# Substitutions in a minibinder against holo-[acyl-carrier-protein] synthase

The target was bacterial holo-[acyl-carrier-protein] synthase.

Target sequence: MKIFLGNDICEIERIGEVFSKYGKKFLTRTFTELEIKYCLSNPNLTAQRLAVRFAVKEAVSKALGVGINKLGWDKGINWKDVEVVRGDNGAVKTRLFNKAKAFEEKLGINEWAVSVSHSRTDALATVIGYSSFPS

Starting binder sequence: DPIADMVPGMSAWKVEPLLQTVWDHADDQGDKDKAAQVQALLNQLRADRSPATLAEVKKGLRAVLNQ

This is the structural model for those sequences.
């Protein structure tokens, strides 16, 4: 089985500072409407929730092989093309759209395992893209 | 500026939406000079995403943020 690994760590305070300075401009450039609604629903957790989603999106971009050293494909993929979703049990999941979806398909990825954690200061995301075949 | 301190570690993936956000903010404030500076940085990054260009764009973005 081929797996595609990515991770990222994101300082919660720094994301909070970007949000404090730029407000909705930052949110609408970076997050989907669904993500914004969830992150803003509890003001005490907004910076943490934004940081987690920021880290997941970066981790996914790394798993797709589109980090700093692979700048040529970045033209077609937006931060909003990777959406972080909460499942029924509170688990973190991800959905890909548009050109991110096209990359997912080219790599043969049909499943994502997503694990997130945070301290008081940092959010960590780890993602694994893989193919689950019917047996 | 705490945001400027983040910039050296950013991928191009993170730098571009931050540039767009800074442009939007400058435009809303009527700061035509800052908006033009940021637009030039955006144009550079979109034309050439090489590591050298990313480094120059980051320097420019940090300078704008520290104004």
């Amino acid at each position: 089985m081929k797996i595609f690994l990515g991770n990222d760590i994101c300082e919660i305070e720094r994301i909070g500072e970007v949000f404090s300075k730029y407000g909705k401009k930052f949110l609408t450039r970076t997050f989907t409407e669904l993500e914004i609604k969830y992150c803003l629903s509890n003001p005490n957790l907004t910076a943490q929730r934004l940081a987690v989603r920021f880290a997941v999106k970066e981790a996914v971009s790394k798993a797709l092989g589109v980090g700093i050293n692979k700048l040529g494909w970045d033209k077609g993929i937006n931060w909003k093309d990777v959406e972080v979703v909460r499942g029924d049990n509170g688990a973190v999941k991800t959905r890909l759209f548009n050109k991110a979806k096209a990359f997912e398909e080219k790599l043969g990825i049909n499943e994502w395992a997503v694990s997130v954690s945070h301290s008081r200061t940092d959010a960590l995301a780890t993602v694994i893209g893989y193919s689950s075949f019917p047996s | 500026d705490p945001i400027a301190d983040m910039v050296p570690g950013m991928s191009a993936w993170k730098v571009e939406p931050l540039l767009q956000t800074v442009w939007d903010h400058a435009d809303d404030q009527g700061d035509k000079d800052k908006a033009a500076q940021v637009q030039a940085l955006l144009n550079q990054l979109r034309a050439d995403r090489s590591p050298a260009t990313l480094a120059e764009v980051k320097k420019g973005l940090r300078a704008v943020l520290n104004q």

All complexes were computer models, and all binding outcomes were predicted from them rather than measured.

## D1N and L61F

Predicted affinity rose over the starting design with D1N and L61F. At the binder's N-terminus, D1 had formed a salt bridge with target K21, whereas neutral N1 made no lasting contact. Binder position 61, in helix 4, engaged the target neither before nor after. The contacts did not explain the gain, but this mutant became the current lead.

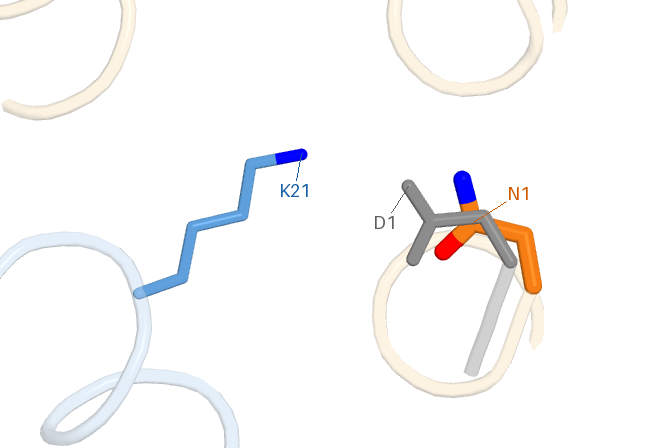
D1N beside target K21, with the old side chain in gray, the new one in orange and the target in blue. Throughout, dashed lines are the polar contacts of just the one model drawn; the discussion ignores those that don't recur across predictions.

## S11E and R49Q

S11E with R49Q was predicted to be damaging. In the current lead, these loop residues supplied a hydrogen bond from S11 to target E58 and a salt bridge from R49 to target D74. The mutant could not be placed reliably, so its contacts were unknown, although a glutamate near E58 may have been repelled.

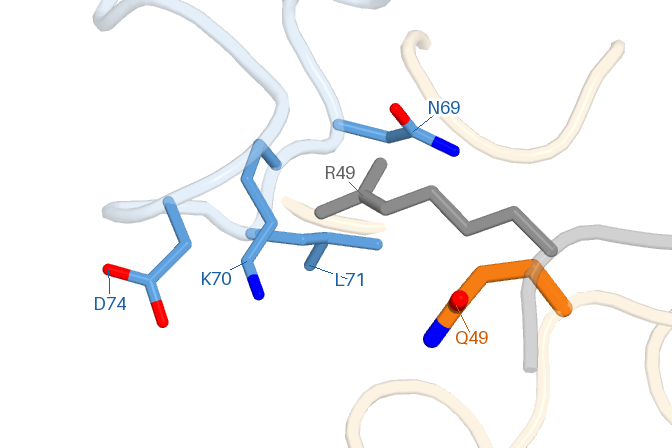
R49Q near target N69, K70, L71 and D74.

## H25F and R49Y

H25F and R49Y left predicted affinity about the same and were not kept. Binder F25, in helix 2, lay against target Y22 as histidine had. Binder Y49 gave up the salt bridge to target D74 and rested against K75, suggesting that this bridge was dispensable.

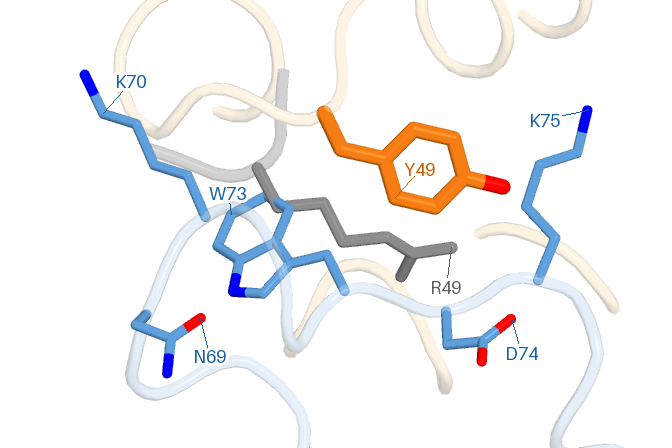
R49Y with target N69, K70, W73, D74 and K75.

## R46E and D48E

The R46E and D48E mutant drew level with the current lead in the prediction and did not replace it. Reversing the charge at binder position 46, in helix 3, created a salt bridge to target K75, while loop position 48 stayed out of contact. Binder R49 exchanged its bridge to target D74 for packing against W73, so gains and losses may have cancelled.

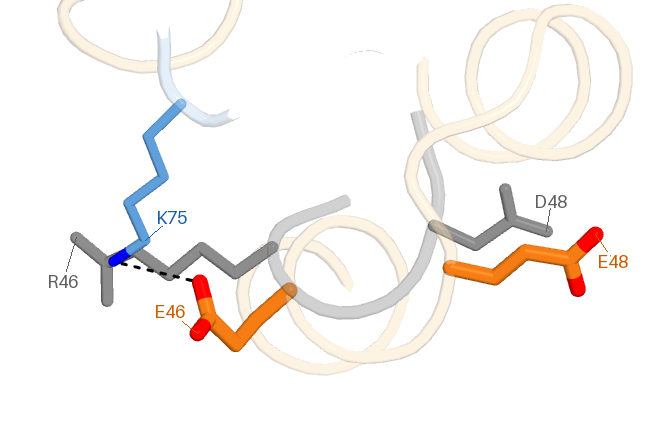
R46E and D48E near target K75, with the old binder laid onto the new pose.

## W13F and T21I

W13F and T21I, both in helix 2, were predicted to be tolerated without benefit, leaving the current lead in place. Binder F13 retained target S61, I77 and W79, including the backbone hydrogen bond to W79, and traded N78 for K57. Binder I21 added target R29 to threonine's contacts with Y22, K25 and F26. Elsewhere, binder R49 again lost its bridge to target D74 and met W73. A smaller aromatic ring appeared adequate at position 13.

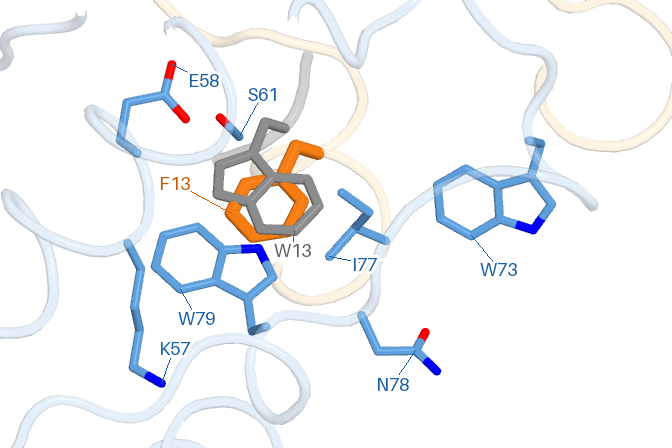
W13F among target residues including K57, S61, I77, N78 and W79.

## P2A and D24G

Predicted affinity fell with P2A and D24G, and no dependable binding arrangement emerged. Binder P2, in helix 1, had rested on target E17, while D24, in helix 2, had lain against target K25 and formed a salt bridge with R29. Glycine removed that charge and may have loosened the helix, but its effect could not be separated from that of P2A.

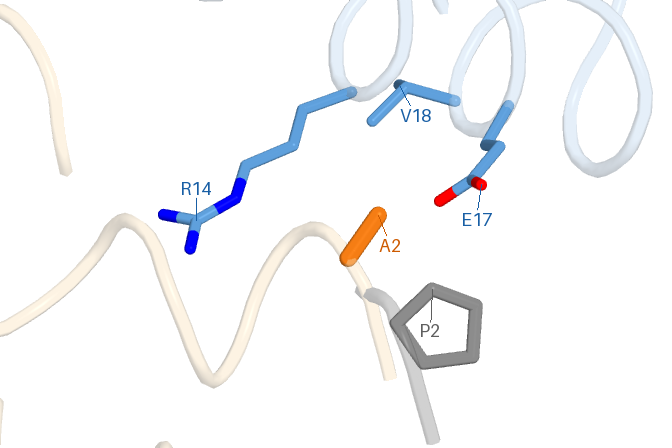
P2A near target R14, E17 and V18.

## P17L and H25N

With P17L and H25N, predicted affinity increased greatly, and both substitutions entered the current lead. In helix 2, binder P17 had contacted only target W79, whereas L17 also reached R29, T30 and F54. Binder N25 preserved the contact with target Y22. Elsewhere, binder P2 gained target R14, binder W13 lost its backbone hydrogen bond to target W79, and binder R49 left target D74.

Leucine plausibly filled a partly aromatic pocket more completely, and replacing proline may also have steadied the helix. Neither substitution was tested alone, however.

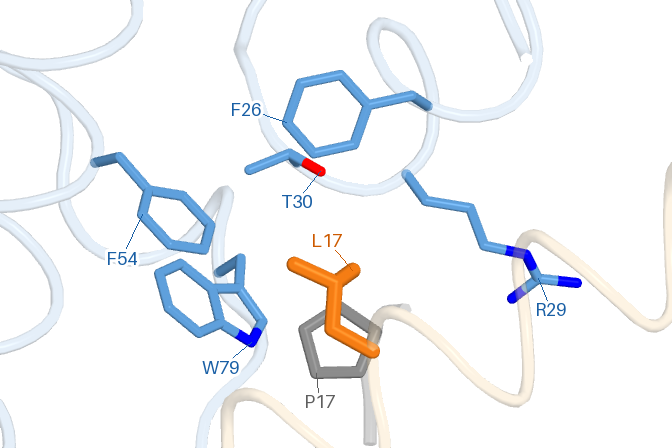
P17L among target F26, R29, T30, F54 and W79.

## Q20M and R46M

The mutant carrying Q20M and R46M came out far behind in the prediction. Binder M20, in helix 2, lay against target R29 just as glutamine had, and binder position 46 still lacked a persistent contact. The contacts therefore left the loss unexplained, although a polar amide may suit the charged R29 better than methionine does.

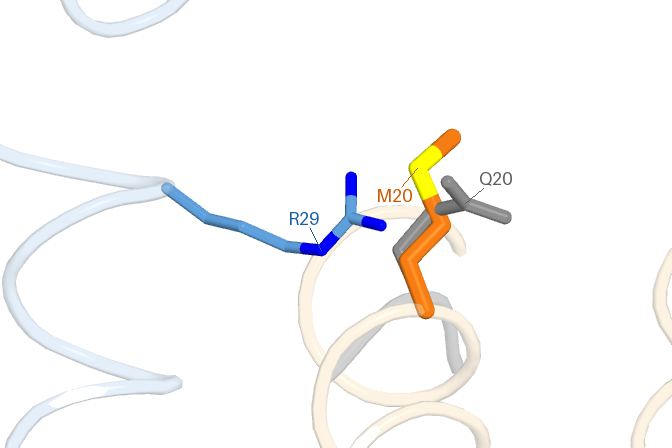
Q20M beside target R29.

## W13F and T21L

Predicted affinity was essentially unchanged by W13F and T21L, which were not carried forward. Binder F13 kept target E58, S61, I77 and W79 but lost K57, and a backbone hydrogen bond to W79 replaced tryptophan's bond to the I77 backbone. Binder L21 added target R29. In helix 1, P2 lost target R14, and I3 moved from target E17 and V18 to Y22. Phenylalanine again seemed a workable replacement for tryptophan.

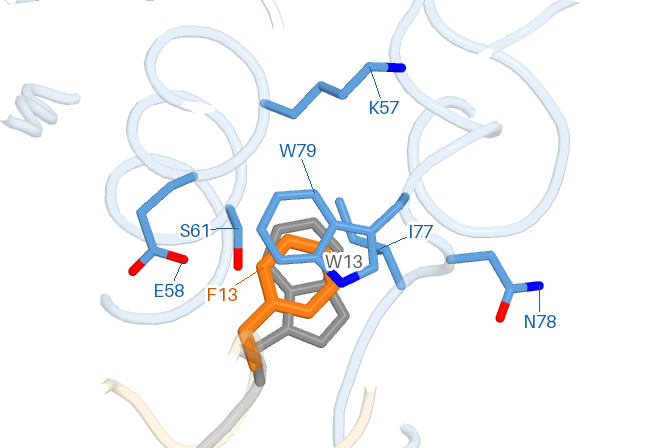
W13F with target K57, E58, S61, I77, N78 and W79.

## Q20M and D24Y

Q20M combined with D24Y was predicted to be severely damaging. Both binder positions had contacted target R29 in the current lead, and the mutant's placement was uncertain. Tyrosine could not reproduce aspartate's salt bridge, so reduced charge complementarity was a plausible contributor.

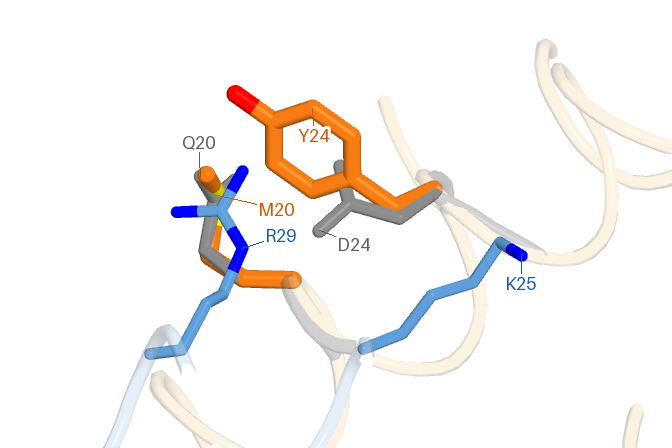
D24Y and Q20M near target K25 and R29, with the mutant laid onto the earlier design's pose.

## D24T and N25Q

Predicted affinity decreased sharply with D24T and N25Q. Binder D24 had engaged target K25 and R29, and binder N25 had met target Y22, but the mutant gave no trustworthy complex for comparison. Since position 25 had accommodated histidine, phenylalanine and asparagine, loss of the negative charge at position 24 seemed the likelier cause.

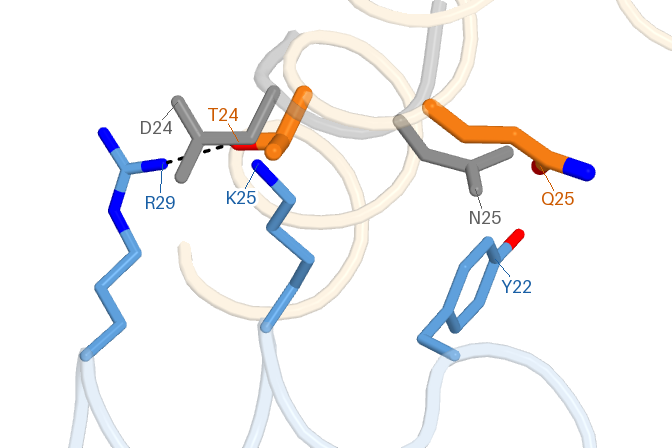
D24T and N25Q with target Y22, K25 and R29.

## Q20Y and L65W

Q20Y and L65W put the mutant far behind the current lead in the prediction. Binder Q20 had lain against target R29, while L65, in helix 4, had only grazed target Y22. The larger rings may have crowded the interface, but without a reliable model of the complex neither could be singled out.

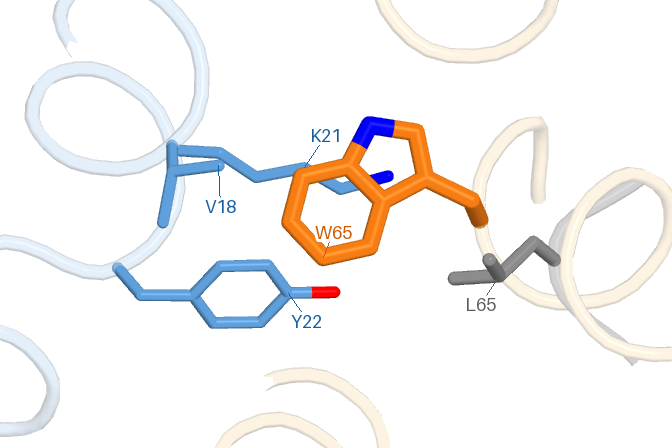
L65W near target V18, K21 and Y22.

## M6E and W13Q

M6E and W13Q caused a large fall in predicted affinity, and the binder shifted on the target. In helix 1, E6 lost methionine's contacts with target R14 and V18. Binder Q13 left tryptophan's site around target K57, S61, I77 and W79, instead meeting G67 and I68 and hydrogen bonding to E58 and the I68 backbone.

Binder P2 and I3 also lost contacts. New interactions of binder K14 with target C10 and E58, and of binder L18 with target F26, apparently could not make up for removing the large nonpolar side chains.

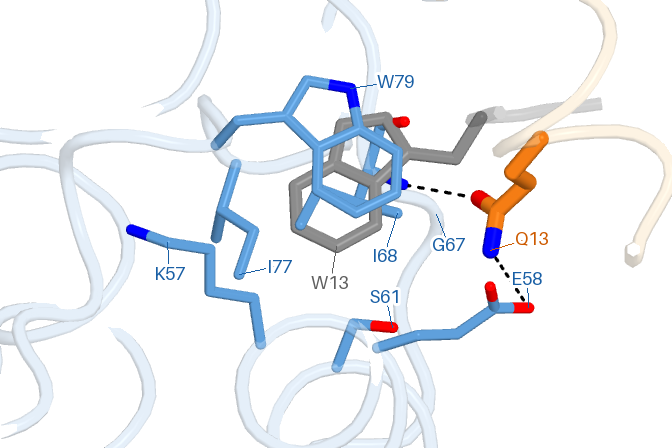
W13Q among target residues including E58, G67, I68, I77 and W79.

## T21I and N43D

T21I with N43D was predicted to be advantageous, and this mutant became the current lead. Binder I21 kept target Y22, K25 and F26 and added R29, while position 43, in helix 3, remained out of contact. Binder W13 regained its backbone hydrogen bond to target W79, and binder N25 reached target K25.

Isoleucine may have suited the aromatic rings and the aliphatic stems of the basic residues here. It had brought no gain alongside W13F in an earlier design, however, so the benefit could not be assigned to T21I alone.

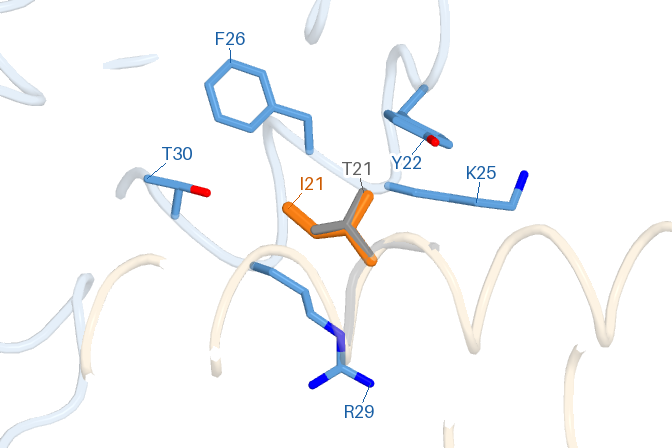
T21I among target Y22, K25, F26, R29 and T30.

## M6Y and Q20M

The M6Y and Q20M mutant came out behind in the prediction. Binder Y6 kept target R14 but lost V18, and binder P2 lost target R14. Binder M20 still lay against target R29. Tyrosine may have fitted less well than flexible methionine, although Q20M had also been present in earlier losses.

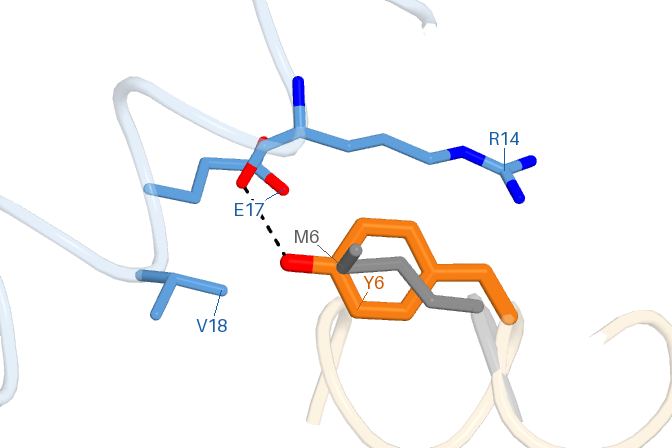
M6Y near target R14, E17 and V18.

## I3V and W13I

Predicted affinity fell steeply with I3V and W13I. Binder V3 met target Y22 in place of V18 and K21. Binder I13 touched only target W73 and W79, giving up K57, E58, S61, I77 and tryptophan's hydrogen bonds. Binder P2 and R49 also lost target R14 and W73, respectively. Together with the phenylalanine and glutamine mutants, this suggested that position 13 needed an aromatic ring rather than hydrophobicity alone.

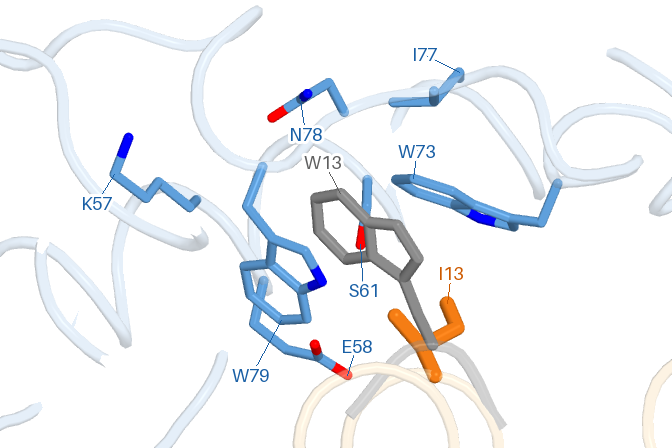
W13I among target residues including K57, E58, S61, W73, I77 and W79.

## P2V and V22A

P2V and V22A together were predicted to be damaging. Binder V2 preserved proline's contacts with target R14 and E17, whereas A22, in helix 2, scarcely reached target Y22, against which valine had rested. Binder D5 gained a backbone hydrogen bond to target R14, and binder R49 lost target W73. Poorer coverage of the Y22 ring was a possible explanation.

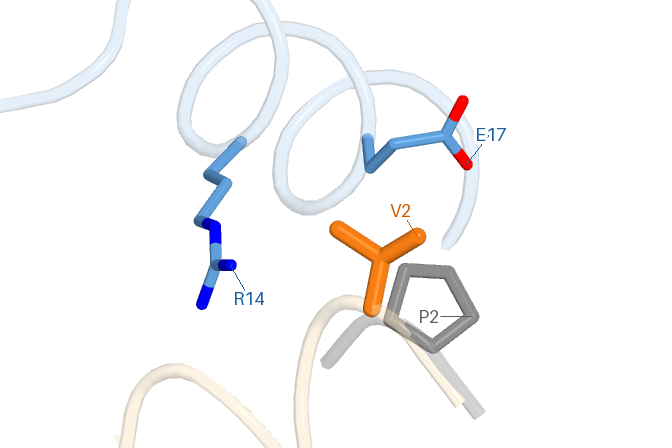
P2V beside target R14 and E17.

## D24G and R46M

A large decrease in predicted affinity followed D24G and R46M. Binder G24 lost the salt bridge to target R29 and only brushed K25, while binder position 46 moved its marginal contact from target D74 to W73. Binder I3 gained target Y22, but binder P2 lost target R14 and binder W13 lost its backbone hydrogen bond to target W79. The result again implicated aspartate 24, though both mutants containing R46M had also fared very poorly.

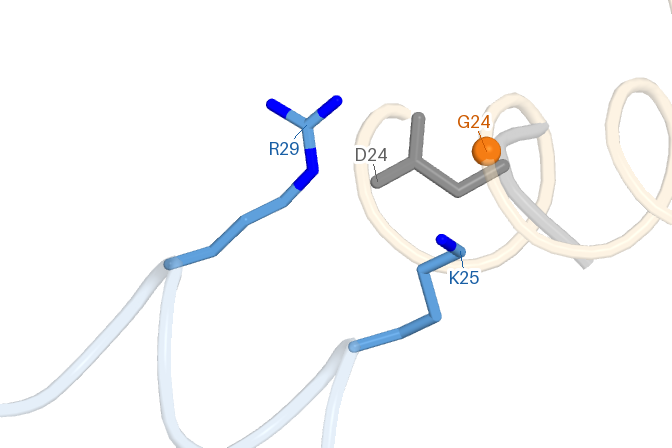
D24G near target K25 and R29.

## E16L and R49Y

E16L and R49Y were predicted to be tolerated, with no clear change, and the current lead was retained. Binder position 16, in helix 2, stayed peripheral, skimming target D74 instead of W73. Binder Y49 kept target W73 and added G72, while binder W13 lost its hydrogen bond to the backbone of target I77. Neither substituted position appeared to require a charge.

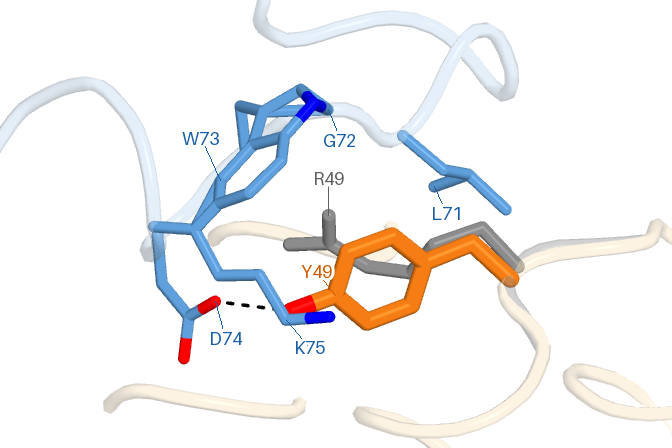
R49Y with target L71, G72, W73, D74 and K75.

## The final design and what the predictions favored

The best design carried D1N, P17L, T21I, H25N, N43D and L61F. It came out far ahead of the starting design in the prediction, with a confidently modelled interface.

Final binder sequence: NPIADMVPGMSAWKVELLLQIVWDNADDQGDKDKAAQVQALLDQLRADRSPATLAEVKKGFRAVLNQ

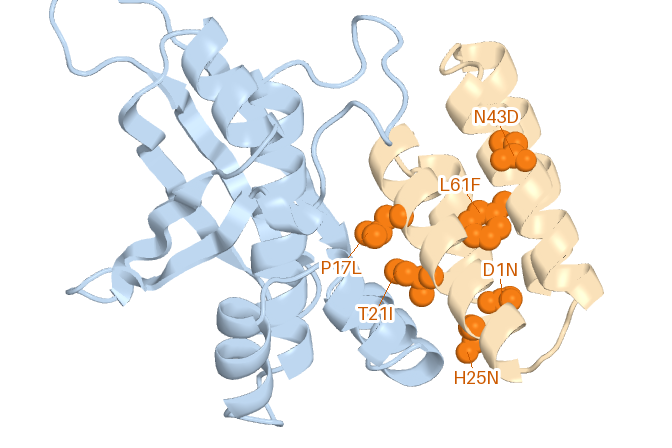
The final complex, with the target in pale blue, the binder in pale orange and side chains that differ from the start as orange spheres.

Because substitutions were made in pairs, preferences at single positions remained inferences. The predictions favored an interface carried by binder helix 2, with an aromatic residue at position 13 against target S61, I77 and W79, and leucine at position 17 against target R29, T30, F54 and W79. Nonpolar binder I21 and V22 covered target Y22, while P2, I3 and M6 of helix 1 covered target R14, E17, V18 and K21.

Around this core, the predictions favored binder Q20 and an acidic D24 facing the basic patch of target K25 and R29. Binder K14 and D28 formed salt bridges with target D8 and K25, respectively, but were never varied. Binder positions 16, 25, 48 and 49 were more permissive. The changes to avoid, according to the predictions, were removing the charge at position 24 or the ring at position 13, placing methionine or tyrosine at position 20 and, less certainly, replacing M6 or shortening V22.